Q: The target is a BolA family transcriptional regulator: MEYATRMRRKLTDALAPERLDIQDDSGRHAGHGGAHPEGETHFHVTIVSAAFAGKSRVERQRLVYDLLAQEMAERVHALGLTTLAPEEAR

The starting nanobody is: DVQLVESGGGLVQAGGSLRLSCAASGFTLSDYNMYWGRQAPGKGREWVSGISALLGIIAYASSVKGRFTISRDNAKNTLYLQMNNLKPEDTALYYCARLQETEYGYGTIYWGQGTQVTVSS

Here is the predicted structure of the unmutated complex.
């Protein structure tokens, strides 16, 4: 929950998303070498934001990874992303 | 071929300094989030510092803030970690790492083989 809370705050501040869903997938990876006793190692994040308009998927992903660089280095071993502009999420 | 080659480790007395280097090949270093991590004997891997690709955001673990400085030289495609005022608890295998992107927007951290830093009291 600590890392999910940090990521929610950072993404909200930077991207002002219309929709932000942060799913902790760590339970699906329990028993792998990258697992942590307290979870929060594997996430999928869905973001709908006007900040993504005009950007390719790669550009959007790199922006999000840039914003969350600290969390990925500290605990989040794997981060899956769905990044949409508002017109793509209707 | 993507390669990260760490160097600059060694034995140093407490209070001393070392500069670690990570020479990158097979990719342009400034296009990727880059990190330093460390693993002390009998402990898990700990993140030390990172520098982000697009915004140039630099961050440090609280245990090293004010003593360690991450930097990069894009012309040399090399990442650095300047370590000052070293303490015995900084003794660890130090790793360079790069963000690894996969299909469908899945990103992970790929860690190198490491260079040993030993700080004697």
């Amino acid at each position: 929950m600590e890392y999910a809370t940090r990521m929610r705050r950072k993404l909200t501040d930077a991207l002002a998303p219309e929709r932000l869903d942060i799913q902790d997938d760590s339970g699906r990876h329990a028993g792998h070498g990258g697992a942590h006793p307290e979870g929060e190692t594997h996430f999928h994040v869905t973001i709908v934001s006007a900040a993504f308009a005009g950007k390719s998927r790669v550009e959007r992903q790199r922006l999000v990874y840039d914003l969350l660089a600290q969390e990925m280095a500290e605990r989040v071993h794997a981060l899956g992303l769905t990044t949409l502009a508002p017109e793509e999420a209707r | 071929d993507v390669q990260l080659v760490e160097s600059g480790g060694g034995l140093v007395q407490a209070g001393g300094s070392l500069r670690l280097s990570c020479a990158a090949s097979g990719f342009t270093l400034s296009d990727y989030n880059m990190y330093w991590g460390r693993q002390a004997p009998g402990k898990g891997r700990e993140w030390v510092s990172g520098i982000s690709a697009l915004l140039g955001i630099i961050a440090y673990a609280s245990s090293v803030k004010g003593r360690f400085t991450i930097s990069r030289d894009n012309a040399k495609n090399t990442l650095y970690l300047q370590m000052n005022n070293l303490k015995p608890e900084d003794t660890a295998l130090y790793y360079c790492a790069r963000l690894q992107e996969t299909e469908y927007g899945y990103g992970t951290i790929y860690w190198g083989q490491g260079t040993q830093v030993t700080v004697s009291s």

A: The structures and the effect of each change are inferred from computer predictions, not measured.

Q: Numbering each chain sequentially, what does Ala53Arg in the binder's CDR2 do?

A: Predicted affinity decreases. Neither the start nor this variant docks reliably, so contacts cannot say why.

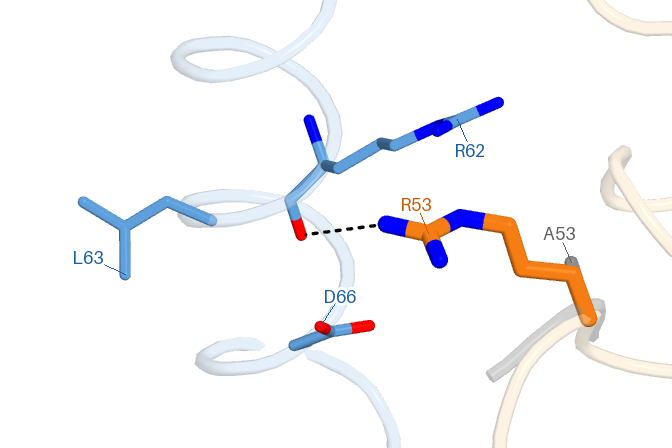
Ala53Arg near target Arg62, Leu63 and Asp66, with the old side chain gray, the new one orange and target residues blue. These views use one predicted model apiece and draw its polar contacts as dashes; the text counts only contacts that most of the models share.

Q: And Gly107Thr, in CDR3?

A: It is predicted to impair binding. Threonine restricts the backbone more than glycine does, but the binder's placement stays uncertain, as does the cause.

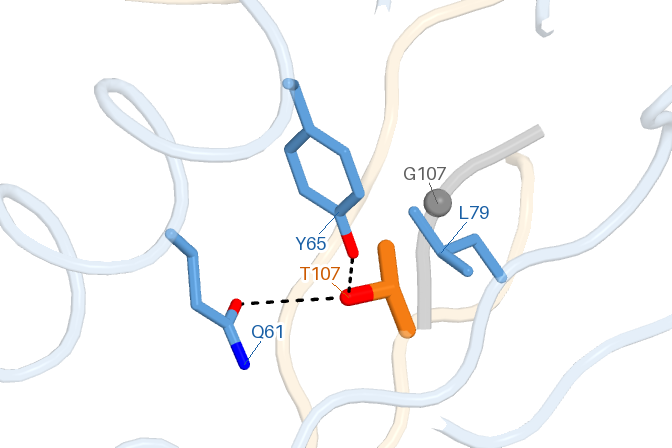
Gly107Thr with target Gln61, Tyr65 and Leu79.

Q: What about Glu101Tyr in the same loop?

A: Predicted affinity is essentially unchanged. Trading the acid for an aromatic ring yields no settled binding mode, and the start remains the parent.

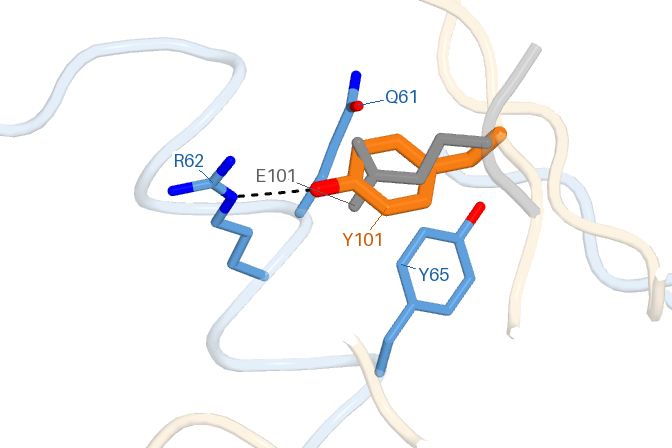
Glu101Tyr with target Gln61, Arg62 and Tyr65.

Q: And Glu101Ile?

A: Predicted affinity increases, and this variant becomes the parent. The binder now has a credible placement, with Ile101 against Tyr65 on a target helix. Since tyrosine made no difference, losing the charge seems insufficient; a compact aliphatic group probably suits that ring better.

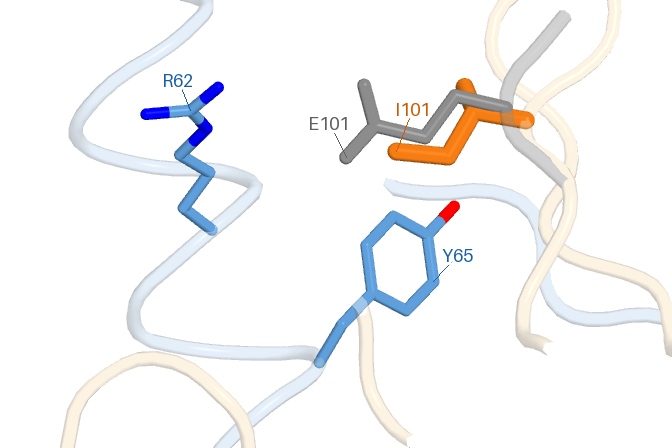
Glu101Ile with target Arg62 and Tyr65.

Q: How does Ala53Arg fare on this parent?

A: Again, it is predicted to impair binding. The Ala53 backbone hydrogen-bonds to target Asp66, whereas with arginine the docking becomes uncertain. A long side chain may not fit so close to the helix.

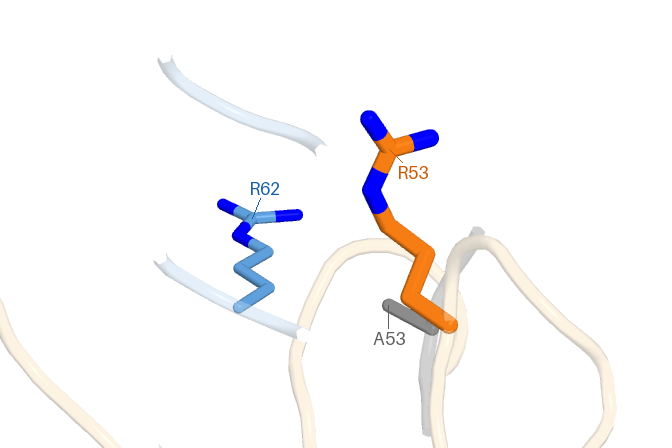
Ala53Arg with target Arg62.

Q: What happens with Leu99Tyr in CDR3?

A: Predicted affinity decreases sharply. Leu99 nestles against target Tyr65 and Met72, and no dependable arrangement survives the change. The larger, rigid ring may crowd this hydrophobic spot.

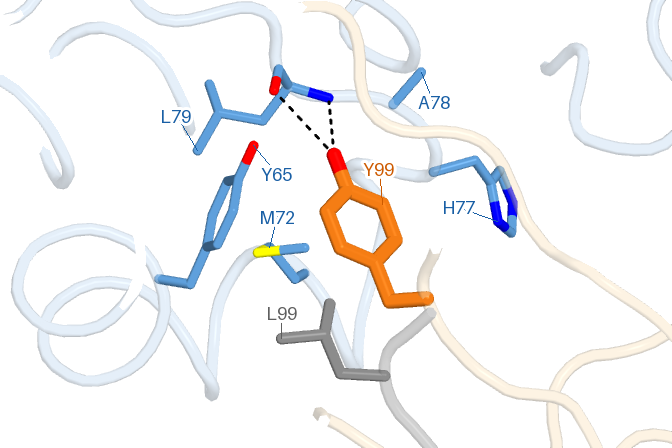
Leu99Tyr with target Tyr65, Met72, His77, Ala78 and Leu79.

Q: And Leu99Asp together with Ile101Gly?

A: The pair is predicted to impair binding severely. Both original side chains touch target Tyr65, and without them the complex is poorly defined. Lost nonpolar cover for that ring is a likely cause, though the two effects cannot be separated.

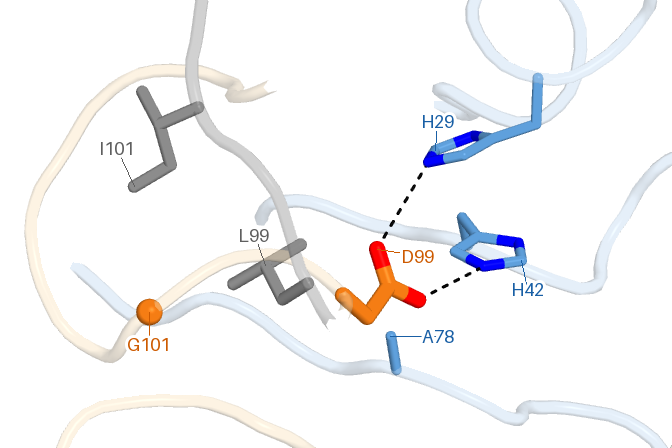
Leu99Asp and Ile101Gly with target His29, His42 and Ala78.

Q: What does Asn33Ile do in CDR1?

A: It decreases predicted affinity. Asn33 hydrogen-bonds to the backbone of target Tyr65. Isoleucine's side chain cannot, which may be why the binder loses its clear placement.

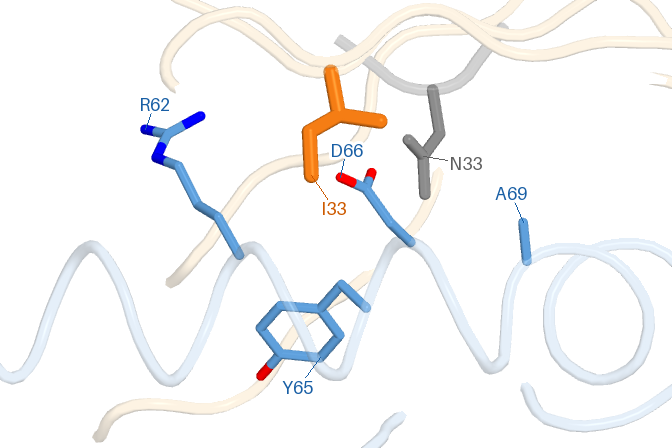
Asn33Ile with target Arg62, Tyr65, Asp66 and Ala69.

Q: How about Leu99Lys?

A: There is a large decrease in predicted affinity, and the docking is unreliable. Lysine would bring a charge to where leucine meets target Tyr65 and Met72. Taken together, the variants here suggest that both shape and hydrophobicity matter.

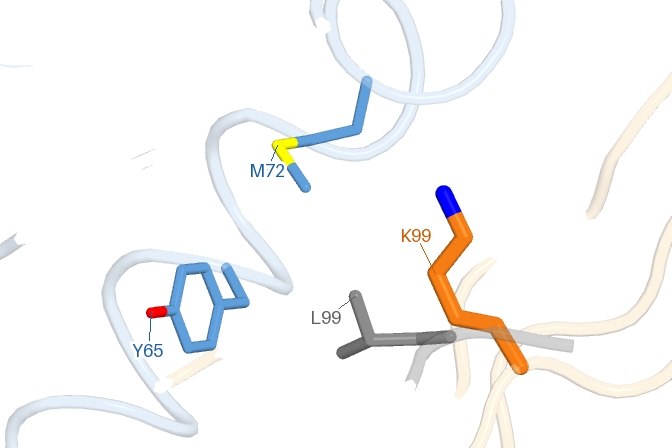
Leu99Lys with target Tyr65 and Met72.

Q: And Gly107Leu?

A: This change is predicted to impair binding. The Gly107 backbone hydrogen-bonds to target Tyr65 and to the backbone of Leu79, in a target strand. Leucine leaves the fit unresolved. Such a close approach may leave no room for a side chain, consistent with the threonine result.

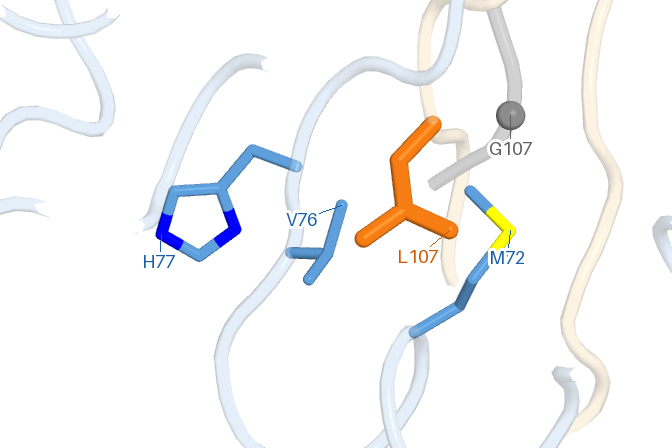
Gly107Leu with target Met72, Val76 and His77.

Q: What about Asn33Phe?

A: Predicted affinity decreases greatly, and no trustworthy complex emerges. Like isoleucine, phenylalanine cannot replace asparagine's hydrogen bond to the target backbone, and its bulk may add to the cost.

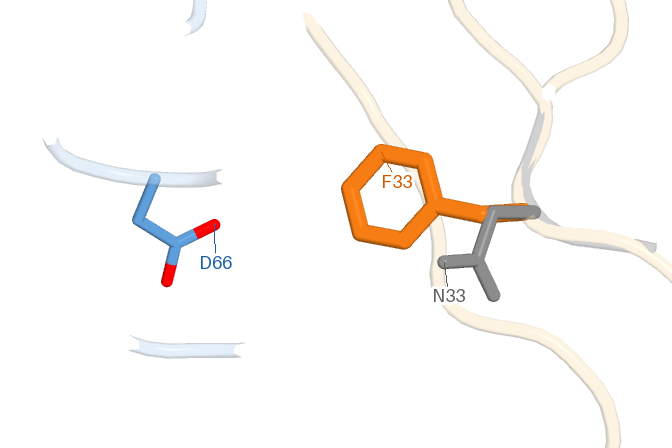
Asn33Phe with target Asp66.

Q: What comes of combining Ile57Arg in CDR2 with Tyr106Trp in CDR3?

A: Together they are predicted to improve binding, and both carry forward. Tyr106 lies against target Gly80, while the broader tryptophan also reaches Asp25, Phe43, Ala78 and Leu79. Binder position 57 only grazes the target, at Asp66 before and Leu63 after. This hints that covering the strands matters more, but no variant isolates either change.

Contacts also shift elsewhere. Binder Ala53, Leu54 and the Asp31 backbone now engage target Arg62. Binder Asn33 loses its bond to target Tyr65, and binder Tyr35 and Trp47 part from target Ala73 and Glu74, respectively.

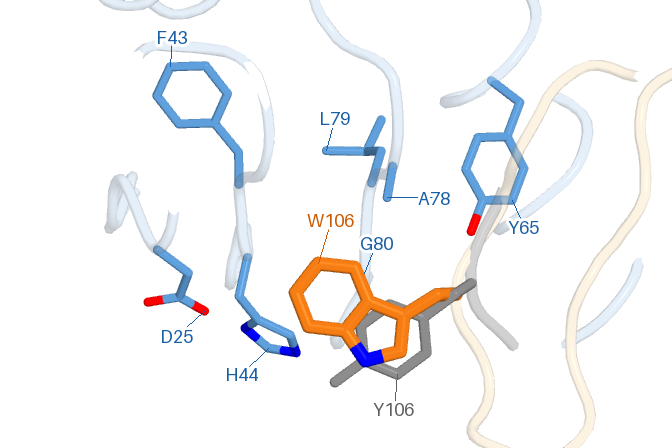
Tyr106Trp with target residues including Asp25, Phe43, Ala78, Leu79 and Gly80.

Q: And Ile109Phe, in CDR3?

A: Predicted affinity increases, making this the parent. Isoleucine touches target Met72; phenylalanine keeps that contact and adds Ala69 and Ala73. Those small alanines plausibly leave a shallow nonpolar surface on the helix that a ring covers well.

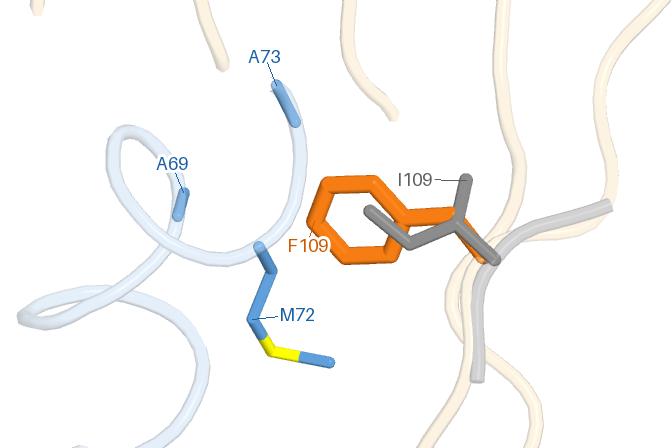
Ile109Phe with target Ala69, Met72 and Ala73.

Q: What does Ser52Thr do in CDR2?

A: It is predicted to impair binding substantially. Serine only brushes target Asp66, yet threonine leaves the binder's position in doubt. The contacts do not explain so large an effect.

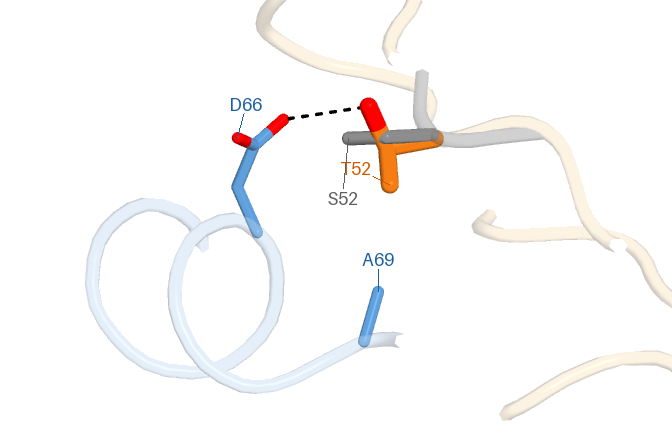
Ser52Thr with target Asp66 and Ala69.

Q: How about Asn33Asp?

A: The change is predicted to improve binding and is kept. In the parent, Asn33 rests against target Arg62 and hydrogen-bonds to its backbone. Aspartate instead forms a salt bridge with that arginine, and binder Leu55 gains contact with target Asp66. Unlike the hydrophobic replacements, it preserves asparagine's size and polar character, and its complementary charge probably supplies the gain.

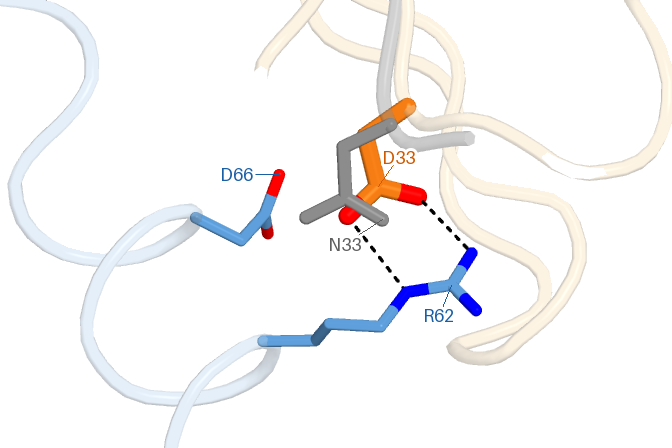
Asn33Asp with target Arg62 and Asp66.

Q: And Gly105Tyr in CDR3?

A: Predicted affinity decreases, so the parent stays. Tyrosine retains glycine's backbone hydrogen bond to target Tyr65 and adds one to the backbone of target Leu81. It also leans on and hydrogen-bonds to the target's own Arg57. These added contacts do not account for the decrease; perhaps the loop needs glycine's flexibility.

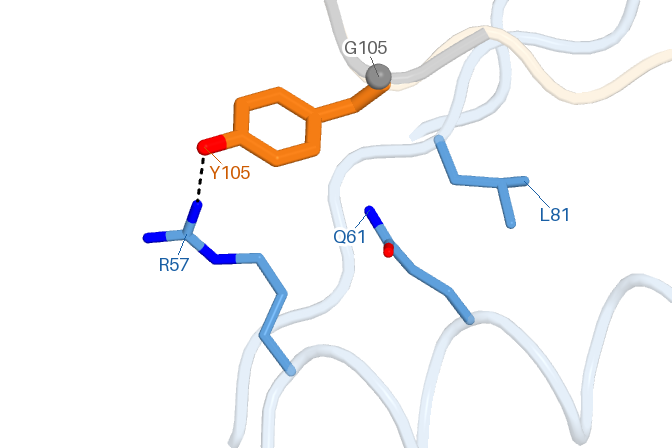
Gly105Tyr with target Arg57, Gln61 and Leu81.

Q: Which design is best overall?

A: The one carrying Asn33Asp, Ile57Arg, Glu101Ile, Tyr106Trp and Ile109Phe. Its predicted affinity is far above the start's, and its modelled interface is well defined.

Its sequence is: DVQLVESGGGLVQAGGSLRLSCAASGFTLSDYDMYWGRQAPGKGREWVSGISALLGRIAYASSVKGRFTISRDNAKNTLYLQMNNLKPEDTALYYCARLQITEYGWGTFYWGQGTQVTVSS

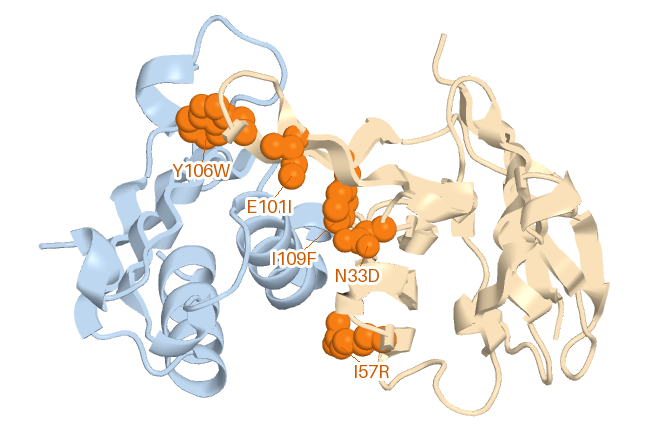
The final complex, with the target pale blue, the binder pale orange and side chains that differ from the start as orange spheres.

Q: What does this target want from a binder?

A: The predictions favor a hydrophobic CDR3 spanning helix and strands. That means aliphatic Leu99 and Ile101 on target Tyr65, a broad aromatic at 106 over target Phe43 and Ala78 through Gly80, and Phe109 on target Ala69, Met72 and Ala73. Binder framework residues Trp47 and Trp111 add packing around Ala73, while glycines at 105 and 107 supply backbone hydrogen bonds.

Beside this patch, they favor matched charges. Binder Asp33 pairs with target Arg62, and in the final model binder Arg57 pairs with target Asp66, with binder Leu54 and Leu55 lying along the same helix.

They disfavor charge or an aromatic ring at binder position 99, hydrophobic residues at 33, and larger side chains at 52, 53, 105 and 107, even where the extra bulk adds contacts.